# A nanobody against a TOPRIM domain protein

The target is a TOPRIM domain protein from the TACK group.

Target sequence, which may be one domain of the protein: MGSRELLKSLMEWRDQISMRASSETVEIVVEGPKDKEALSLLGIKANYTYAGSLLRDVRELGERRVRGRTFIIMTDFDKEGMKIYGKLKTILTQYGGKLDEGPRNEYRRRGFPKLIEELRGFLERRFPDWDLLLNSQLD

Starting nanobody (VHH), numbered sequentially rather than by an antibody scheme: QLQLVESGGGLVQAGGSMRLSCAASGSISLNYAGWHRQAPGKQRELVAAITNYVTYYDDSVKGRFTISRDNTKNTVYLQMNSLKVEDTAVYYCARLGVFGFRDKYWGQGTQVTVSS

Co-folded model of the target and the binder:
């Protein structure tokens, strides 16, 4: 895949997850602050929640934490991130939380870095002026 | 001051079609634009959006609605086919923020009523 096609694929994904996370009742679940920072640098404005905090909150509050909410899980795609994903999927479903797996599945299908926090380095190595390219989309 | 004007709404029978238009005036760009709807007693929901990279459709309208843009007229359209009673709502055009919906400009809304 050429560099221009890869950037377009990432921007398509970025716009899709942004639209799906636009409601205040949708949360993007990440492992840590570096993952939130990486997604935020792409301009994905959303309600971010940390996986560890969410697991603790649902165990404590049950249905009250998840009723009427949708979760987009963007934990890493390494072995540890996949285990966290499985735990989250199980506990959220148990208490009636809704999962939107589209953005996670598309991220993996498009072949982006397995570690979410590496998105910044990935962009900088492939597209040294990527921030200028993103800013050219502004009004 | 509001610079987005929706038009094209009205009464239509189920199965019918309708085209909504949203004209922007002044300096408002519609490069990132969307249509929302609000049915009685429900929250406003995003129905369709158009960006520089993608079009987006809510699952309830996918395959029936088409969003398009005419930059020469600074206008965004929503073509609605195979309309259902459940599509009855006030439809709002919005100019979306580049990375989400924070810096939105809203139109006044146009009523779409679908009768059985």
């Amino acid at each position: 895949m050429g560099s221009r096609e890869l950037l377009k694929s990432l921007m398509e994904w970025r716009d899709q997850i942004s639209m799906r996370a636009s409601s205040e009742t949708v949360e993007i679940v990440v492992e840590g602050p570096k993952d939130k920072e990486a997604l935020s640098l792409l301009g994905i404005k959303a309600n971010y929640t940390y996986a560890g905090s969410l697991l603790r909150d649902v165990r404590e509050l049950g249905e009250r934490r998840v009723r009427g909410r949708t979760f987009i899980i963007m934990t890493d795609f390494d072995k540890e991130g996949m285990k966290i994903y499985g735990k989250l999927k199980t506990i959220l479903t148990q208490y009636g939380g809704k999962l939107d797996e589209g953005p996670r599945n598309e991220y993996r299908r498009r072949g982006f870095p397995k570690l979410i926090e590496e998105l910044r380095g990935f962009l900088e190595r492939r597209f040294p002026d990527w921030d200028l390219l993103l800013n050219s989309q502004l009004d | 001051q509001l610079q987005l004007v929706e038009s094209g709404g009205g009464l239509v029978q189920a199965g019918g079609s309708m085209r909504l238009s949203c004209a922007a005036s002044g300096s408002i760009s519609l490069n990132y634009a969307g249509w929302h709807r609000q049915a009685p007693g429900k929250q406003r929901e995003l129905v369709a959006a158009i960006t520089n990279y993608v079009t987006y459709y809510d699952d309830s309208v996918k395959g029936r609605f088409t969003i398009s843009r005419d930059n020469t007229k600074n206008t965004v359209y929503l073509q609605m086919n195979s309309l259902k009673v459940e599509d009855t709502a006030v439809y709002y055009c919005a100019r979306l923020g580049v990375f989400g919906f924070r810096d939105k400009y809203w139109g006044q809304g146009t009523q779409v009523t679908v009768s059985s």

All structures here are computed, and each reported effect rests on an assessment of the predicted interface rather than on a measurement.

## The CDR loops

With T51R in place in the binder's CDR2, predicted binding falls. The substitution exchanges a small hydroxyl-bearing side chain for a long, positively charged one. Neither the starting nanobody nor this variant can be placed reliably on the target, so contacts cannot explain the difference. The starting design remains the baseline, the design against which the next variant is compared.

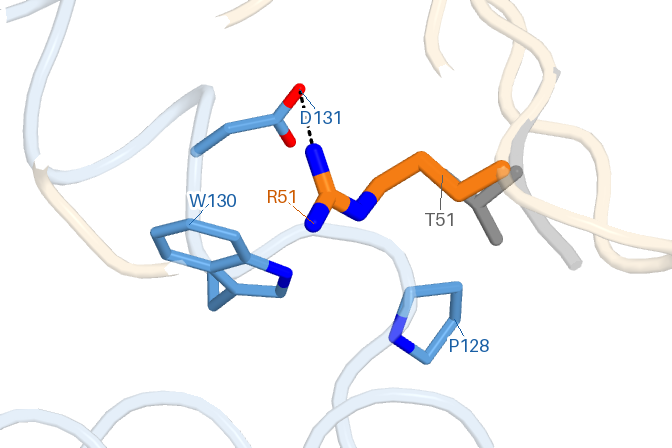
T51R near target P128, W130 and D131, with the old binder laid onto the new pose; in close-ups the old side chain is gray, the new one orange and the target's residues blue. Dashes in these pictures mark polar contacts in a single prediction; the text goes by what most predictions agree on, which may be fewer bonds.

When it comes to Y32G/F99G, modelled binding to the target gets better. The pair removes an aromatic ring from each of CDR1 and CDR3, and the nanobody now settles into a defined pose. Binder G32 makes no consistent contact, but the backbone of G99 hydrogen bonds to the backbone of target loop residues G43 and K45.

Glycine can adopt conformations that other residues cannot, and it may let CDR3 come close enough for the main chains to pair. Because the substitutions arrive together, neither can take the credit alone. Both enter the baseline.

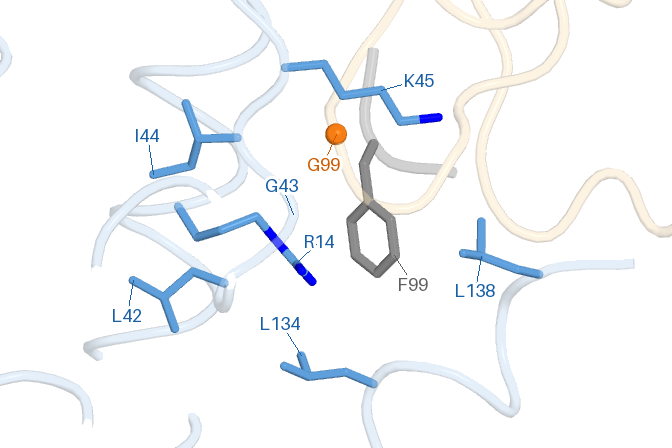
F99G with the surrounding target residues, including R14, G43, K45, L134 and L138.

The L96W form of the binder is predicted to grip the target more tightly. Leucine at this CDR3 position has no persistent partner, whereas tryptophan just reaches M19 on a target helix. The pose also shifts: binder V98 gains a backbone hydrogen bond to target R14 and rests against L134, while binder F101 meets target S18.

An indole ring suits the flexible, sulfur-containing side chain of methionine. The direct contact is so light, however, that the benefit may come as much from the repositioning of CDR3. W96 is carried forward.

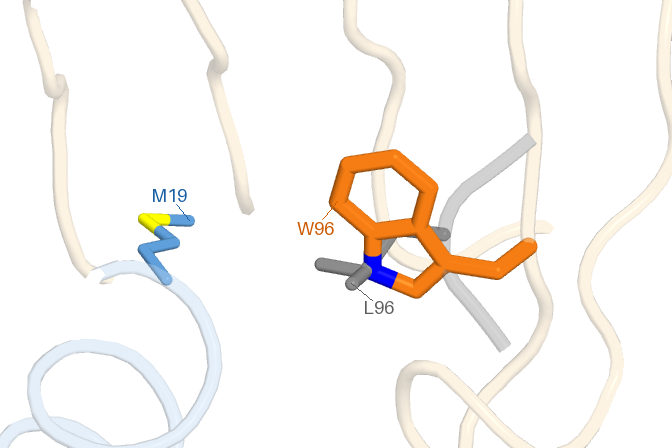
L96W beside target M19, with the old binder laid onto the new pose.

The G97S variant of the binder loses predicted affinity. Neither glycine nor serine at this CDR3 position holds a contact with the target, yet the pose moves. Binder N52 comes against target Q137, binder Y53 hydrogen bonds to the backbone of target S136, and binder R102 meets target K45. In exchange, binder L46 leaves target S22, and the V98 backbone loses its hydrogen bond to target R14.

Serine may restrict a loop shape that glycine permits, which would explain how a residue without a partner of its own can alter the interface. The baseline keeps G97.

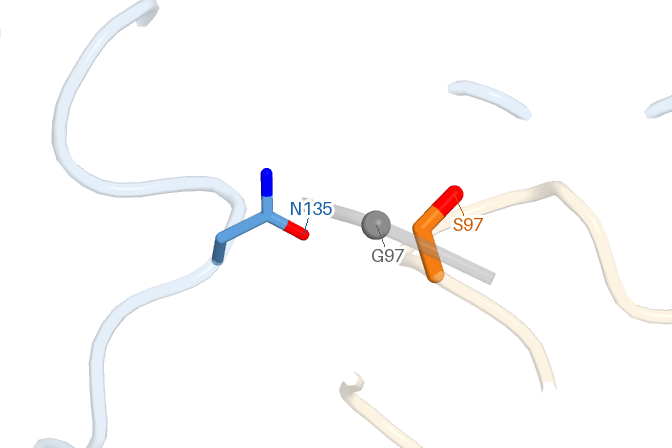
G97S shown with target N135.

## Along the target helix

The computed effect of G32F on binding is detrimental. Where glycine in CDR1 has no lasting contact, phenylalanine lies against D15, S18 and M19 of the target helix. The pose shifts much as it does with G97S: binder N52 and Y53 engage target Q137 and S136, while the contact of binder L46 with target S22 and the hydrogen bond of binder V98 with target R14 disappear. Binder Y56 also comes against target R20.

The ring finds a surface to cover, but in this baseline the accompanying rearrangement seems to cost more than the packing returns. The substitution is not carried forward.

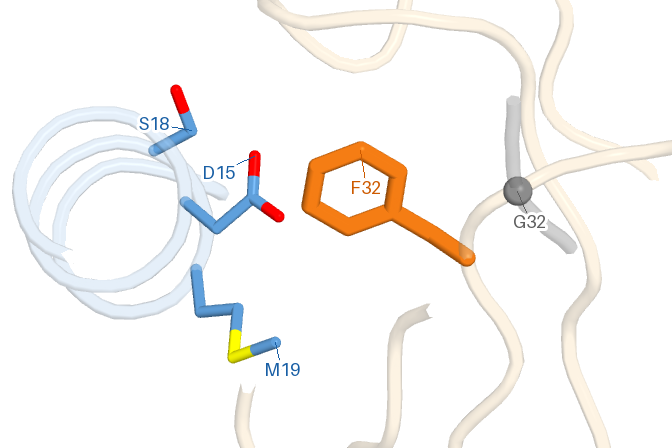
G32F with target D15, S18 and M19.

The computed verdict on T51S/Y53R/Y56E/V98L is a probable gain in affinity. In CDR2, S51 keeps the hydrogen bond that threonine makes to target D15, though not its packing. Y53 lies on target K8, M11 and E12; R53 retains M11 and E12 and adds a salt bridge to D15, at the price of sitting near the like charge of target R14. Y56 touches only target M19, whereas E56 lies along Q16 and M19 and forms a salt bridge with R20.

In CDR3, L98 rests on target Q137, giving up valine's contacts with L134, N135 and L138 and the backbone hydrogen bond to R14. In the framework, binder H36 and Q43 meet target S22 and T25, respectively, as binder L46 leaves M19 and S22. Matching the charges on the helix is a plausible source of the gain, although no substitution is isolated. All four join the baseline.

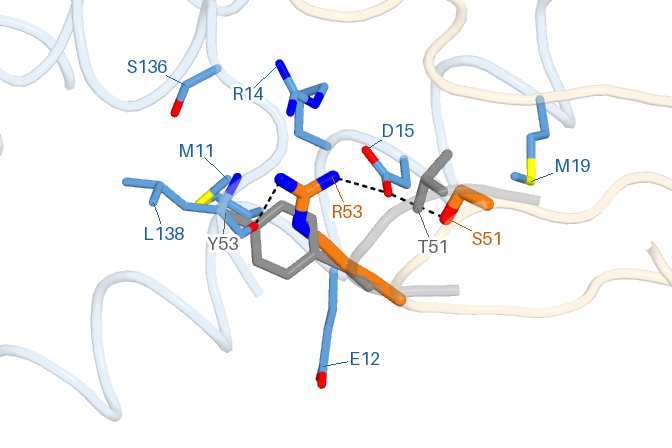
Y53R and T51S with target residues including M11, E12, R14, D15 and M19.

With V54A in place, predicted binding falls sharply. Valine in CDR2 fits against target E12, D15 and M19, which lie on successive turns of the helix. Alanine only grazes these residues and Q16. Binder R53 gains packing against D15, while binder H36 loses target S22.

The likely cause is a loss of close fit: removing two methyl groups leaves this part of the helix loosely covered. Even beside acidic residues a nonpolar side chain can be useful, since their methylene groups offer a packing surface. V54 stays.

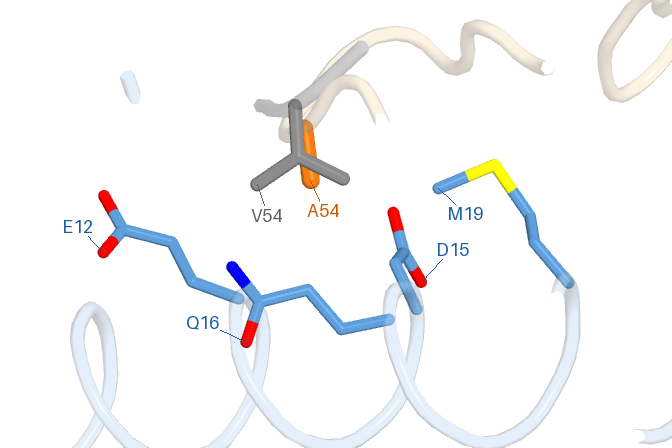
V54A opposite target E12, D15, Q16 and M19.

As for V54A/E56Y, modelled binding gets much worse. The variant combines the shortened side chain at 54 with a return to tyrosine at 56, and it has no dependable placement on the target. In the baseline, V54 covers target E12, D15 and M19, and E56 touches Q16 and M19 while pairing with R20.

Tyrosine cannot form that salt bridge, but V54A is already very damaging alone, so the part played by E56Y is unknown. The larger ring evidently does not rescue the alanine. The baseline is unchanged.

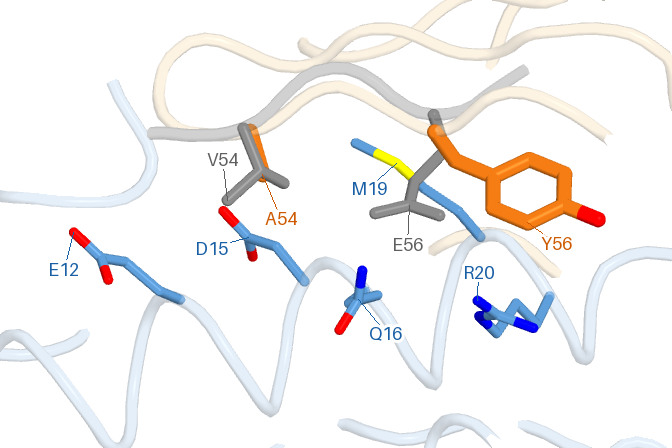
V54A/E56Y with target E12, D15, Q16, M19 and R20.

## The target's C-terminal loop and helical face

The N52H form of the binder is expected to grip the target about as tightly as the baseline. Asparagine at this CDR2 position brushes Q137, in a loop near the target's C terminus, and histidine settles against it more fully. The closer contact brings no clear benefit, which suggests that this spot contributes little to recognition. N52 is retained.

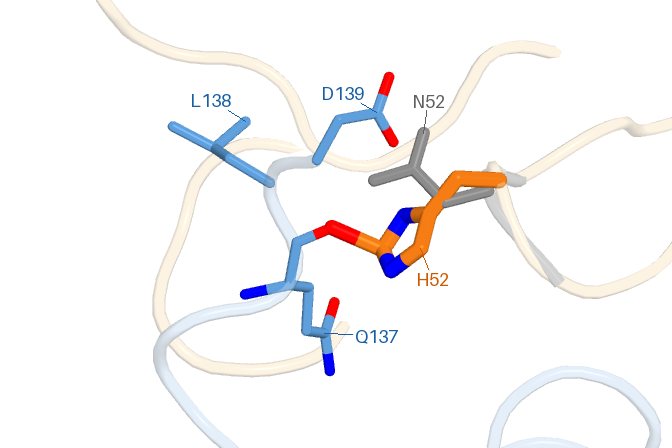
N52H near target Q137, L138 and D139.

The G32F variant, made this time on the baseline carrying T51S/Y53R/Y56E/V98L, gains predicted affinity. Once again a glycine with no stable partner gives way to a ring lying on target D15, S18 and M19, and once again the pose shifts. Now binder S51 gains packing against D15 and M19, and the backbone of binder Y57 hydrogen bonds to target R20. Binder V54 withdraws from D15 and M19, and binder H36 from target S22.

The same substitution thus touches the same target residues in two backgrounds, with opposite outcomes. The remodelled CDR2 may accommodate the ring better, with F32 and S51 covering the surface that V54 vacates. A rejected substitution can therefore be worth revisiting once its neighbors change. F32 enters the baseline.

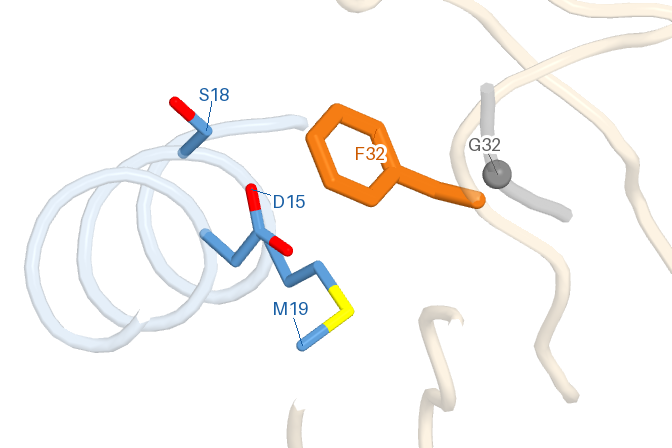
G32F beside target D15, S18 and M19.

## Around target Q16, M19 and R20

The modelled effect of E56L on binding is roughly neutral. In the current pose, this CDR2 glutamate hydrogen bonds to target Q16, lies against Q16, M19 and R20, and forms a salt bridge with R20. Leucine keeps only the packing with Q16 and M19.

Elsewhere, binder Y57 loses its backbone hydrogen bond to R20, and binder D58 its salt bridge with target K98. Binder R53 trades packing against target E12 for D15, binder Q43 reaches target G68, and binder F101 forms a main-chain hydrogen bond with target S22. These changes appear to cancel, implying that a negative charge at 56 is dispensable. With no clear gain, the baseline keeps E56.

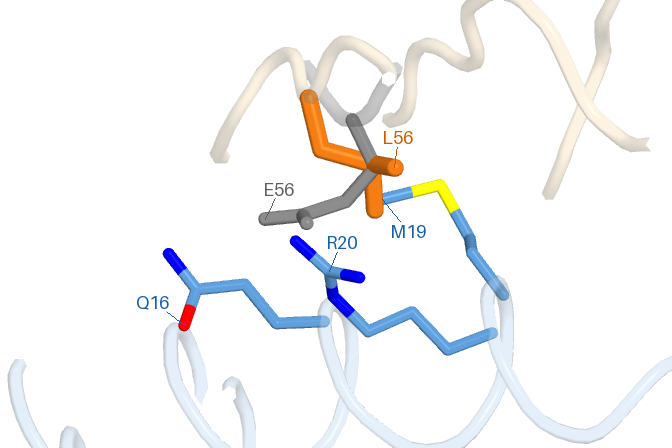
E56L with target Q16, M19 and R20.

For E56V, the prediction is a probable gain in affinity. Valine also gives up glutamate's hydrogen bond and salt bridge, but it stays in contact with target R20 as well as Q16 and M19. Unlike leucine, it preserves the links from binder Y57 to target R20 and from binder D58 to target K98. Binder Q43 gains contact with target G68, and binder V54 with target Q16.

Since leucine and valine are both nonpolar, shape is the likelier distinction. A compact, beta-branched side chain may sit against the helix without disturbing the polar contacts next to it. V56 is carried forward.

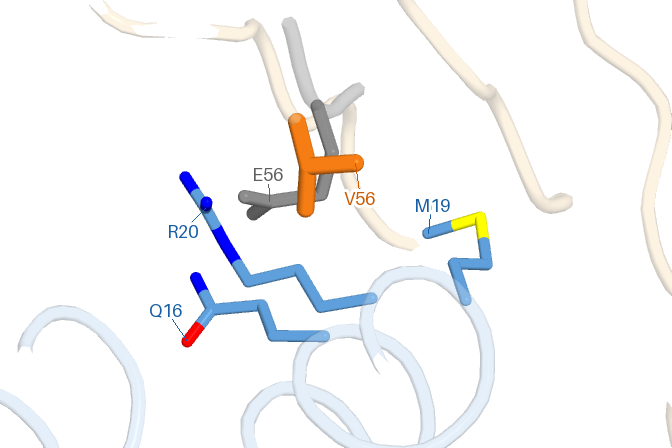
E56V with target Q16, M19 and R20.

## Around target R14 and D15

With S51Y/G99H in place, computed binding falls steeply. In the baseline, S51 in CDR2 hydrogen bonds to target D15 and fits against D15 and M19, while G99 in CDR3 only skims target K45. The variant has no well-defined pose, so its contacts cannot be read. Both substitutions add a ring where there was little bulk, and either could crowd the interface. Neither is kept.

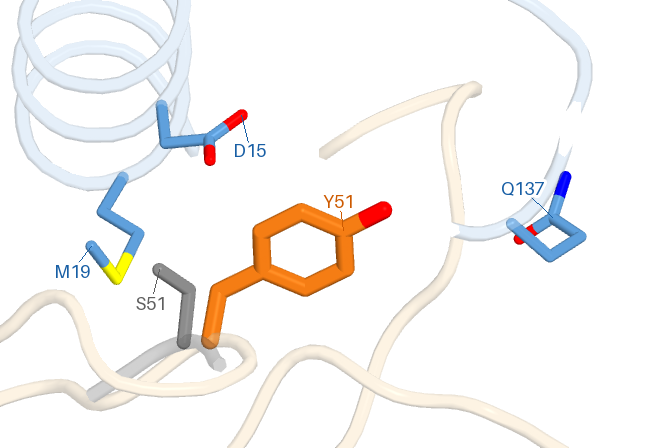
S51Y shown with target D15, M19 and Q137.

When it comes to S51L alone, predicted binding gets far worse. Leucine lacks the hydroxyl with which serine bonds to target D15, and it needs more room beside D15 and M19. The nanobody again cannot be placed with confidence.

Serine and threonine both make the hydrogen bond, whereas every variant with arginine, tyrosine or leucine here fares worse than its baseline. This points to a preference for a small hydroxyl-bearing residue, although size and hydrogen bonding are not tested separately. S51 stays.

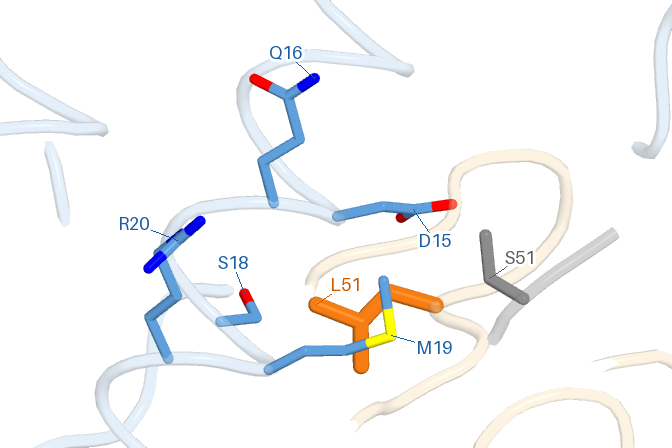
S51L laid onto the earlier design's pose, with target D15, Q16, S18, M19 and R20.

The L98A form of the binder is predicted to hold the target about as tightly as the baseline. Leucine at this CDR3 position now rests on target R14, and alanine touches target L138 instead. In contrast to position 54, shortening the side chain has little effect, perhaps because this part of the loop can find alternative partners. The baseline retains L98.

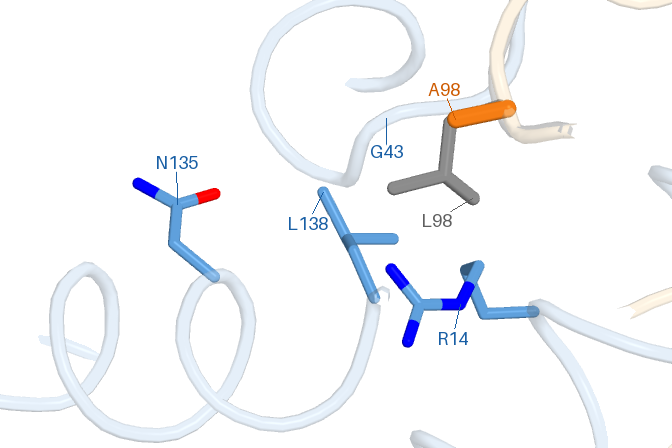
L98A with target R14, G43, N135 and L138.

## The interface as a whole

The best design carries Y32F/T51S/Y53R/Y56V/L96W/V98L/F99G relative to the starting nanobody. It is predicted to bind far better than the start, and its interface is modelled with confidence.

Final sequence: QLQLVESGGGLVQAGGSMRLSCAASGSISLNFAGWHRQAPGKQRELVAAISNRVTVYDDSVKGRFTISRDNTKNTVYLQMNSLKVEDTAVYYCARWGLGGFRDKYWGQGTQVTVSS

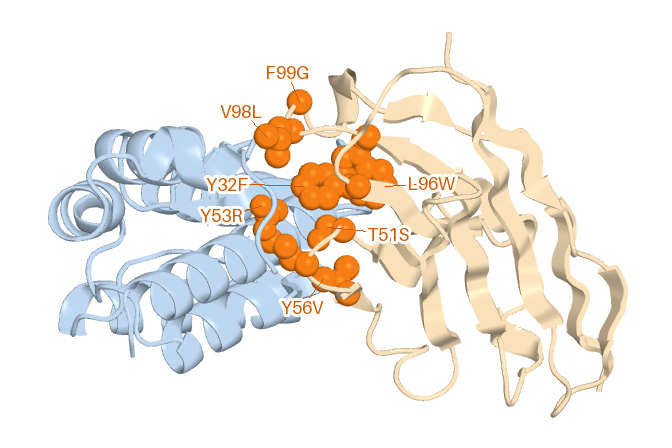
The whole final complex, with the target pale blue, the binder pale orange and the side chains that differ from the start as orange spheres.

The predictions favor a binder that covers the target's helical face from M11 to S22, with M19 at the center. Binder F32, A49, S51, V56 and W96 gather around that methionine. Tryptophan at 96, valine at 56 and phenylalanine at 32 each help as single substitutions, although the phenylalanine does so only after the changes at 51, 53, 56 and 98.

Polar contacts surround this patch. Target D15 takes a hydrogen bond from the small S51 and a salt bridge from R53, whose separate contribution is untested. Target R20 bonds to the backbone of binder Y57, and target K98 pairs with the acidic binder residues E45 and D58. Binder F101 and K104 hydrogen bond to target S22, with F101 also covering S23, E24 and N47. These last five binder positions are never varied, so their importance is inferred from the structure alone.

The predictions disfavor a bulky residue at binder position 51, alanine in place of V54, and serine in place of G97, while positions 52 and 98 tolerate the single substitutions tried. Overall, they favor a small hydroxyl at 51, compact nonpolar side chains at 54 and 56, and aromatic rings at 32 and 96 that close around target M19.